# Designing a minibinder for an HTH LytTR-type domain-containing protein

The target is an HTH LytTR-type domain-containing protein.

Target sequence: MDAILHKMNFAVKKKKFKFNEGEKEINIDNILYIESKLHKLQFYIMEDKIKIYNLYGTLNELENELKDFHFIRIHQSYLTNLKYIRSVKCYKVLLCNNQELLIPKARYKNVKDEFISYKGEL

Starting binder sequence: GNEEEEAEELAKVLQIVAEIAAYTKNMSKAARRRFIRDLIEEDEDDGLSPKMRRLLRLMLSAIANQ

Modelled complex:
Amino acid sequence: MDAILHKMNFAVKKKKFKFNEGEKEINIDNILYIESKLHKLQFYIMEDKIKIYNLYGTLNELENELKDFHFIRIHQSYLTNLKYIRSVKCYKVLLCNNQELLIPKARYKNVKDEFISYKGEL
Amino acid sequence: GNEEEEAEELAKVLQIVAEIAAYTKNMSKAARRRFIRDLIEEDEDDGLSPKMRRLLRLMLSAIANQ
């Protein structure tokens, strides 16, 4: 039973991306957040230190590709991994690395509700 | 002011257009058209004024139709 559950967790967590820096297989759990700047997507990846990899594309498409994982669109320019959100307050997300990302007023209630729901599942 | 912000936005638009043009040069014509079409059609507001967003879309369309 434990081996089957372990394999299921492992099988769900990796995806291959064609970054401008090269093709890499990424453990989705290591993505801190993804930022869109004028059609360039910057992936902030937790490795030995935070590394930034880039590709051209849209957050809409990426959100669909990552729909089975716990990411939340906190901003039209940020797709953020719920795993690394420490708190949601004062229209900001505080990430585990002490970064703060702004949440527009129109999105705030949903982001806070999703965060609370996520924490309740842990 | 407004003029300074518009000049900064224009510089960003010109830079990303140049980058996408260079990025797509290695694509087949069909792949380039599809890639740029997807960018234009699923464009997200990234803080550009409506004027600059329109300019960005026009310039990307020109690349797609080359």
């Amino acid at each position: 039973m434990d081996a089957i559950l372990h394999k299921m967790n492992f099988a769900v967590k990796k995806k291959k991306f064609k970054f401008n820096e090269g093709e890499k297989e990424i453990n989705i759990d290591n993505i801190l957040y993804i930022e869109s700047k004028l059609h360039k997507l910057q992936f902030y990846i937790m490795e030995d230190k935070i590394k930034i990899y880039n590709l051209y594309g849209t957050l809409n498409e990426l959100e669909n590709e990552l729909k089975d994982f716990h990411f939340i669109r906190i901003h039209q320019s940020y797709l953020t991994n719920l795993k690394y959100i420490r708190s949601v307050k004062c229209y900001k997300v505080l990430l585990c690395n002490n970064q703060e990302l702004l949440i527009p007023k129109a999105r705030y209630k949903n982001v806070k509700d999703e965060f609370i729901s996520y924490k309740g599942e842990l | 002011g407004n003029e300074e912000e518009e000049a900064e936005e224009l510089a960003k638009v010109l830079q990303i257009v140049a980058e996408i043009a260079a990025y797509t040069k290695n694509m087949s014509k069909a792949a380039r058209r599809r890639f740029i079409r997807d960018l234009i059609e699923e464009d997200e507001d990234d803080g550009l004024s409506p004027k600059m967003r329109r300019l960005l879309r026009l310039m990307l369309s020109a690349i797609a139709n080359q």

All structures and effects on binding described here are predicted by computation rather than measured in a laboratory.

## The surface around target Leu38, His39 and Tyr56

Step 1. What happens when the starting binder takes Leu39Ala and Leu48Ala?

Prediction: The pair is expected to reduce affinity. Binder Leu39, in helix 2, rests against target His39 and Gly57, while loop residue Leu48 covers target Leu38. The variant cannot be placed reliably, perhaps because alanine is too short to fill these spaces. The starting design remains the parent sequence, the best so far and the basis for the next change.

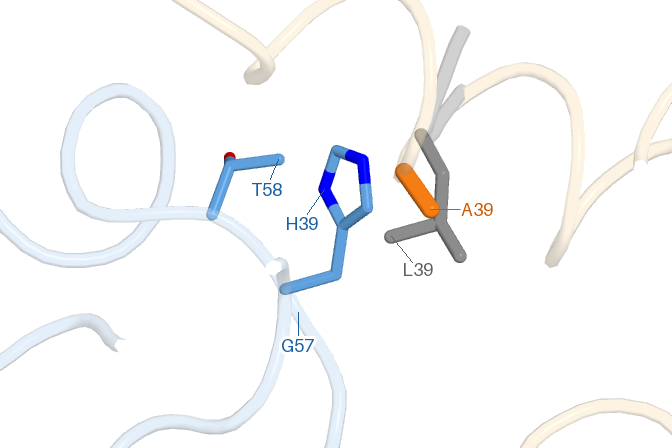
Leu39Ala is overlaid on the earlier pose, with the old side chain gray, the new one orange, and target His39, Gly57 and Thr58 blue. In every panel, a dashed line is a polar contact in that particular model; some don't hold up in repeat predictions, and the text doesn't count them.

Step 2. How do Ile16Ala and Glu19Gly, both in helix 1, affect binding?

Prediction: They are expected to enhance affinity greatly, and both enter the parent sequence. Binder Ala16 keeps the contact with target Leu38 but no longer reaches target Tyr56. Gly19 gives up a salt bridge to target Lys40 and a hydrogen bond to Tyr56, which it now only grazes. In exchange, binder Ile20 settles against target His39 and Tyr56, and binder Tyr23 hydrogen-bonds to the backbone of target Lys18. Smaller side chains may let the helix seat better, though neither change is tested alone.

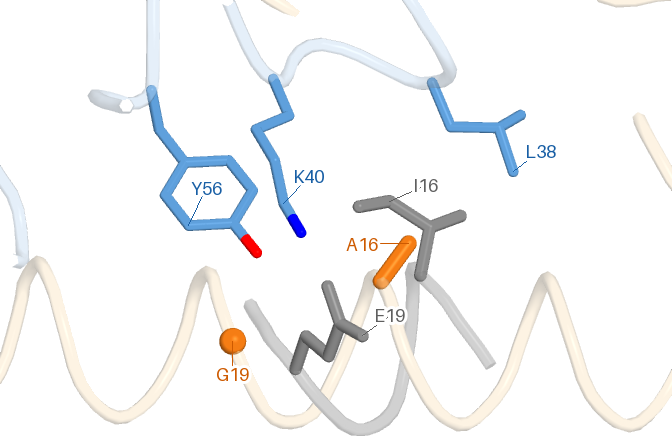
Ile16Ala and Glu19Gly are shown with target Leu38, Lys40 and Tyr56.

Step 3. What follows from Leu39Phe in helix 2 and Glu44Lys in the loop?

Prediction: A large reduction in affinity is expected, so neither is kept. Binder Glu44 hydrogen-bonds to target Ser36 and the backbone of Leu38 and His39, whereas the variant has no dependable binding model. Lysine reverses the charge, and phenylalanine may crowd target His39 and Gly57. Either could be responsible.

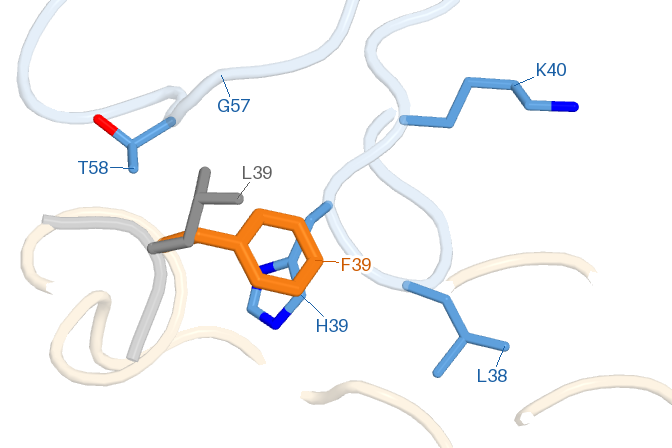
Leu39Phe is overlaid on the earlier pose beside target Leu38, His39, Lys40, Gly57 and Thr58.

Step 4. What does the loop change Asp46Tyr do?

Prediction: It is expected to reduce affinity sharply and is discarded. Binder Asp46 lies against target Leu38, and with tyrosine no convincing complex emerges. An aromatic ring might seem a natural partner for leucine, but the loop may need aspartate's small size or charge.

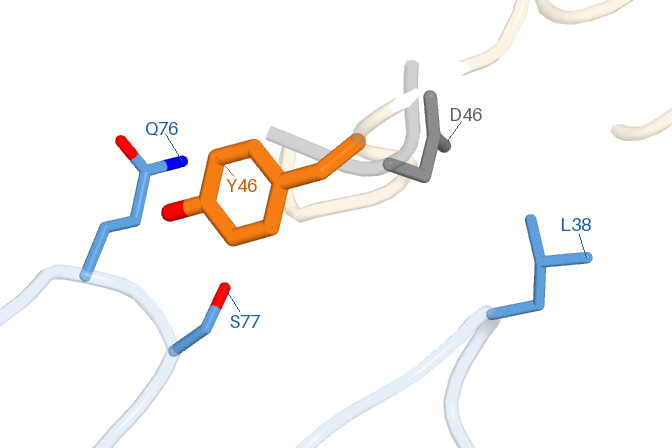
Asp46Tyr is overlaid on the earlier pose near target Leu38, Gln76 and Ser77.

## Target residues Leu55 to Asn60

Step 5. How does the binder respond to Phe35Met in helix 2 and Glu42Pro in the loop?

Prediction: Affinity is expected to fall steeply, and the parent sequence stands. Binder Phe35 covers target Tyr56 and Gly57. Binder Glu42 lies along target Thr58 and Asn60, hydrogen-bonds to the Asn60 side chain and the backbone of Leu59 and Asn60, and forms a salt bridge with Arg73. The variant's placement is uncertain. Proline cannot supply those polar interactions, though losing the aromatic ring may also matter.

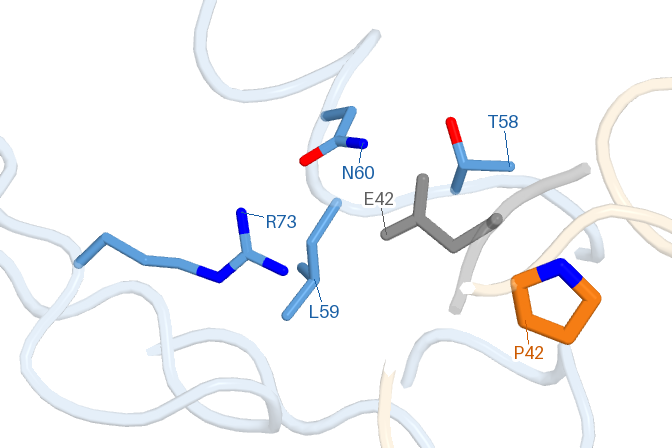
Glu42Pro is overlaid on the earlier pose with target Thr58, Leu59, Asn60 and Arg73.

Step 6. What about Tyr23Asp in helix 1 together with Glu42Leu?

Prediction: This pair is also expected to reduce affinity greatly and is dropped. Binder Tyr23 leans on target Leu55 and Tyr56 while bonding to the Lys18 backbone. No reliable pose is found for the variant. Aspartate probably lacks the ring's reach, and leucine cannot reproduce glutamate's hydrogen bonds or salt bridge.

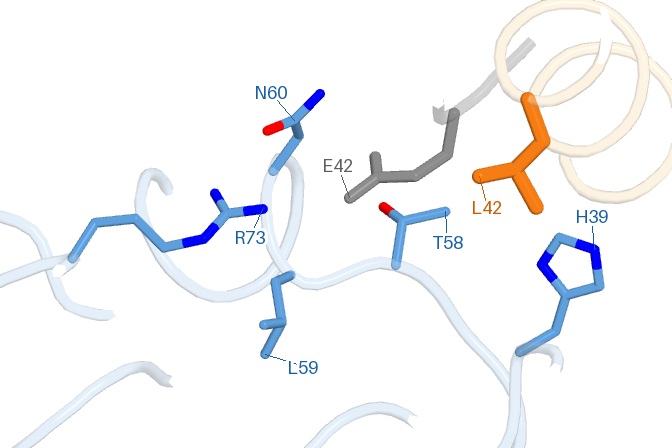
Glu42Leu is overlaid on the earlier pose with target His39, Thr58, Leu59, Asn60 and Arg73.

## Around target His39

Step 7. What is the effect of Leu10Lys in helix 1 and Leu56Tyr in helix 3?

Prediction: Together they are expected to enhance affinity, and both are carried forward. Binder Leu56 only brushes target Leu38 and His39, but tyrosine presses against both and hydrogen-bonds to the Leu38 backbone and to His39. Target His39 also gains hydrogen bonds with binder Leu39 and Glu42 while losing contact with Ile20, and Glu42 loses its bond to the target Asn60 side chain. Binder position 10 has no steady contact before or after, so the tyrosine is the likelier contributor, although it is not tested alone.

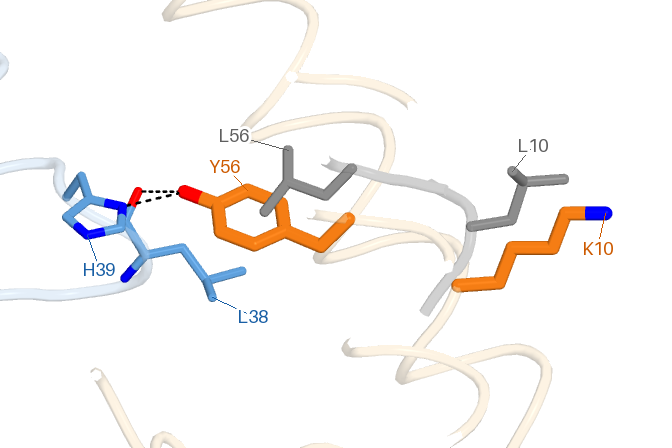
Leu56Tyr and Leu10Lys are shown with target Leu38 and His39.

Step 8. How do Ala16Val and Glu44Ser compare with the parent sequence?

Prediction: Reduced affinity is expected, so both are set aside. Binder Val16 touches target Leu38 just as alanine does. Ser44 loses glutamate's hydrogen bonds to target Ser36 and His39, and binder Tyr23 loses a contact with target Asn20. The cost could come from removing the acidic group or from adding bulk at position 16.

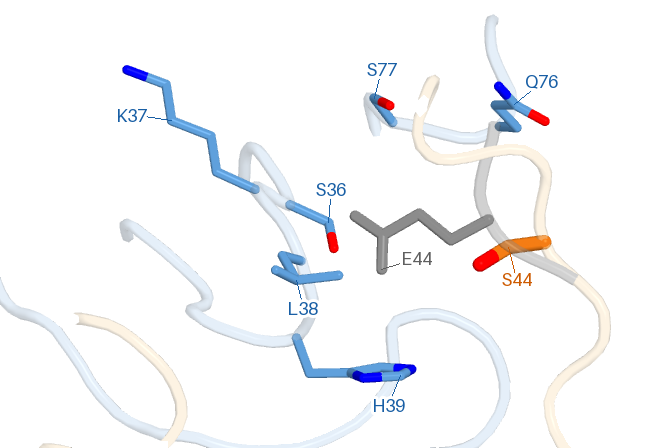
Glu44Ser is shown with target Ser36, Lys37, Leu38, His39, Gln76 and Ser77.

Step 9. What does Leu39Asp do on its own?

Prediction: It is expected to reduce affinity greatly and is not kept. Binder Asp39 still touches target His39 and gains a hydrogen bond to Ser36, but loses leucine's Gly57 contact and the backbone hydrogen bond with His39. The binder shifts: Phe35 gains contacts with target His39 and Thr58, while Glu42 loses its bond to the first and its packing against the second. Burying a charge here probably costs more than the new bond returns.

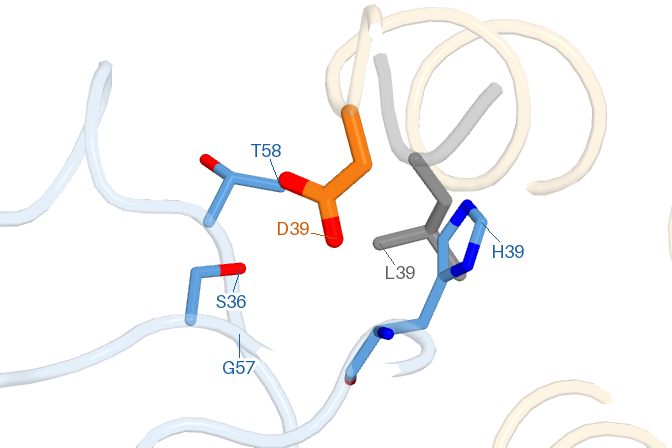
Leu39Asp is shown with target Ser36, His39, Gly57 and Thr58, with the old binder laid onto the new pose.

Step 10. What happens with Gly19Pro and Leu39Met together?

Prediction: The combination is expected to reduce affinity, leaving the parent sequence unchanged. Binder Pro19 sits against target Tyr56, Met39 adds target Tyr56 and Thr58 to leucine's contacts, and binder Lys12 reaches target Leu38, though Tyr23 leaves target Asn20. These contacts do not readily explain the result, but proline can distort a helix.

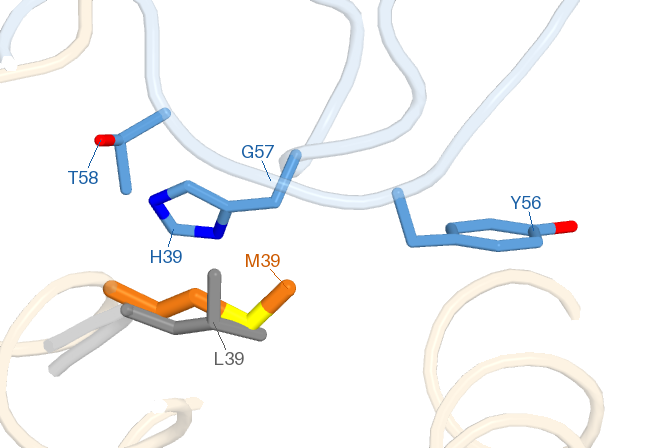
Leu39Met is shown with target His39, Tyr56, Gly57 and Thr58.

Step 11. And what happens with Leu39Met alone?

Prediction: Enhanced affinity is expected, and Met39 joins the parent sequence. It keeps leucine's interactions with target His39 and Gly57 and extends to target Tyr56 and Thr58. Binder Asp45 gains a backbone hydrogen bond with target Ser77, while Tyr23 again leaves target Asn20. A flexible, unbranched hydrophobic chain seems to follow this surface well. The comparison points to Gly19Pro as the liability in step 10.

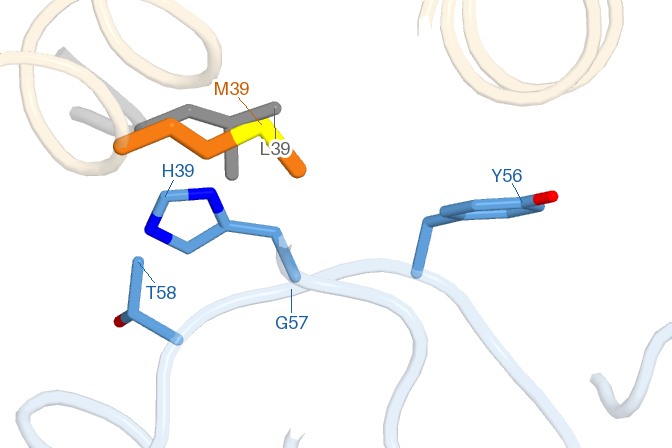
Leu39Met alone is shown beside target His39, Tyr56, Gly57 and Thr58.

## The polar site at target Asn60 and Arg73

Step 12. How does the loop respond to Glu42Thr?

Prediction: The change is expected to reduce affinity, so glutamate stays. Binder Thr42 only skims target His39, Thr58 and Asn60, giving up the hydrogen bonds and the salt bridge to Arg73. Binder Glu44 also loses its bond to target His39. Threonine is polar, but probably lacks the length and charge that suit this site.

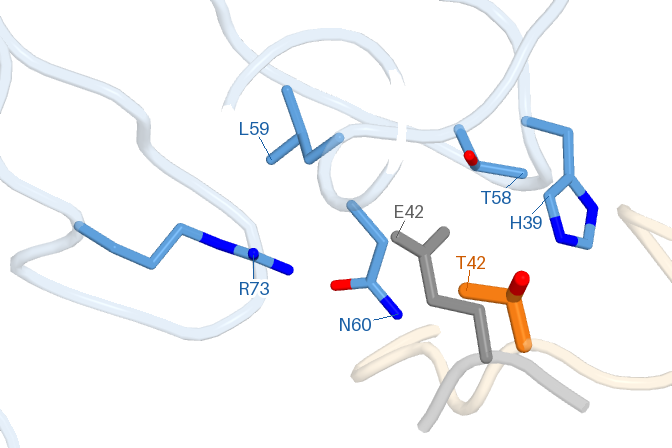
Glu42Thr is shown with target His39, Thr58, Leu59, Asn60 and Arg73.

Step 13. What if two acids become amides, through Asp38Asn in helix 2 and Glu42Gln?

Prediction: Affinity is expected to drop, and neither change is retained. Binder position 38 trades a marginal contact with target Thr58 for a hydrogen bond to Glu61. Gln42 bonds to target Thr58 but loses the Arg73 salt bridge and the bonds to His39 and the Leu59 and Asn60 backbone. Binder Phe35 and Met39 also lose some packing. Since glutamine matches glutamate's length, charge probably matters, though Asp38Asn may contribute.

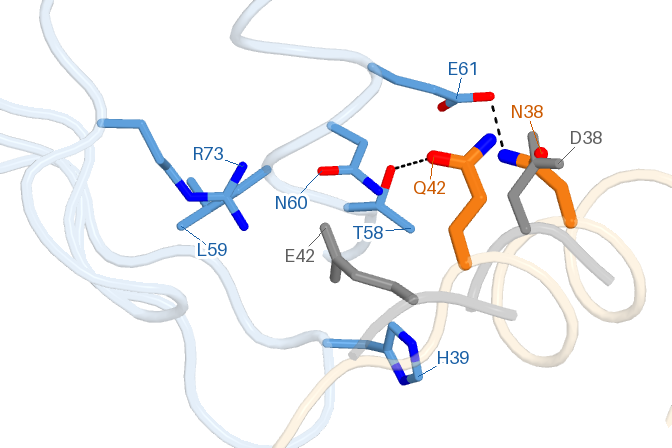
Glu42Gln and Asp38Asn are shown with target His39, Thr58, Leu59, Asn60, Glu61 and Arg73.

## Binder helix 1 and the acidic loop

Step 14. What do Lys12Gly and Gly19Trp do in helix 1?

Prediction: They are expected to reduce affinity severely and are discarded. Binder Lys12 and Gly19 scarcely reach target Leu38 and Tyr56, respectively, and the variant has no trustworthy pose. Tryptophan may be too bulky beside target Tyr56, while another glycine may loosen the helix.

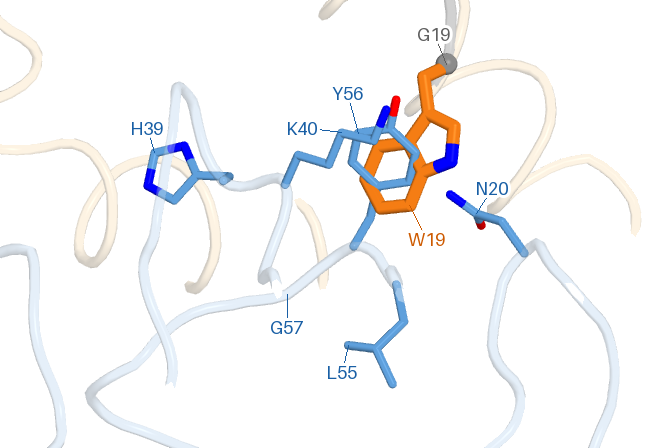
Gly19Trp is overlaid on the earlier pose with target Asn20, His39, Lys40, Leu55, Tyr56 and Gly57.

Step 15. What is the effect of Ala22Glu in the same helix?

Prediction: Affinity is expected to stay about the same, and the parent sequence keeps alanine. Neither side chain makes a steady contact with the target, which probably explains the tolerance.

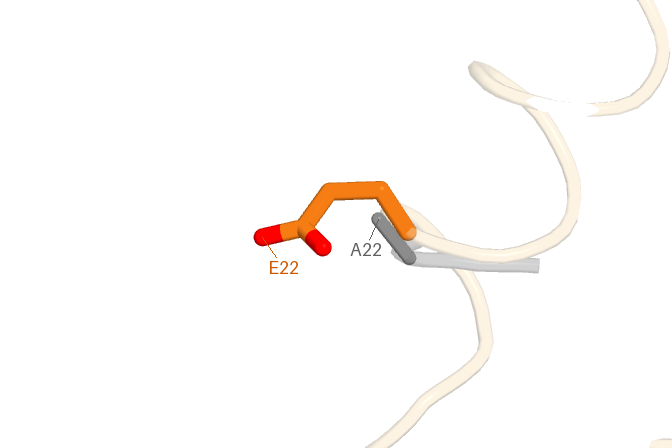
Ala22Glu is shown with no target residue close enough to draw.

Step 16. What comes of shortening a loop side chain with Glu44Asp?

Prediction: Little difference in affinity is expected, and glutamate is retained. Binder Glu44 hydrogen-bonds to target Ser36, His39 and the Leu38 backbone, whereas Asp44 only grazes these residues, Gln76 and Ser77. The contacts do not explain the tolerance. Negative charge may matter more here than the individual bonds.

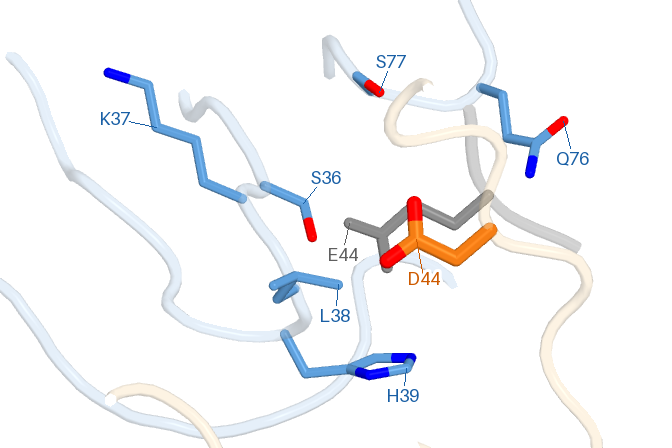
Glu44Asp is shown with target Ser36, Lys37, Leu38, His39, Gln76 and Ser77.

## The whole interface

The best design carries Leu10Lys, Ile16Ala, Glu19Gly, Leu39Met and Leu56Tyr. Its interface is modelled with confidence, and its predicted affinity is far better than that of the starting binder.

Final binder sequence: GNEEEEAEEKAKVLQAVAGIAAYTKNMSKAARRRFIRDMIEEDEDDGLSPKMRRLYRLMLSAIANQ

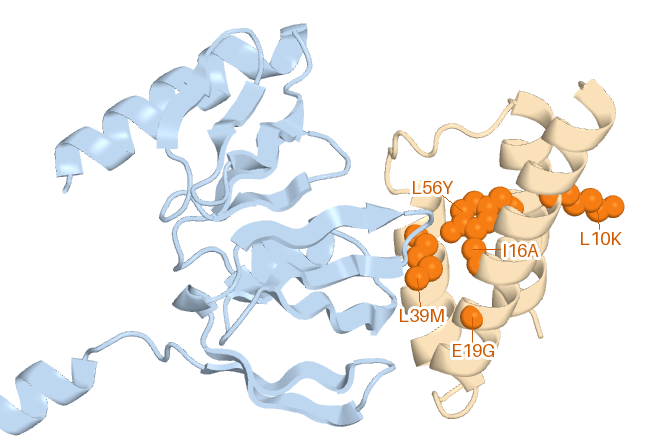
The final complex shows the target in pale blue and the binder in pale orange, with side chains that differ from the start as orange spheres.

The predictions favor hydrophobic cover for target Tyr56 and its neighbours, supplied by binder Ile20, Tyr23, Phe35 and a flexible Met39, together with small residues at binder positions 16 and 19. Target Leu38 is surrounded by binder Ala16, Asp46, Leu48 and Tyr56, the last combining ring packing with hydrogen bonds to target Leu38 and His39. In the binder's loop, they favor glutamate at 42, reaching target Arg73 and the Leu59 and Asn60 backbone, and either acidic residue at 44.

On the binder, the predictions argue against aspartate at 39, tyrosine at 46, proline at 19 and removing the carboxylate at 42. Paired changes suggest, less firmly, avoiding great bulk at 19, very small or aromatic residues at 39, a neutral or positive residue at 44, and loss of the large side chains at 23, 35 and 48.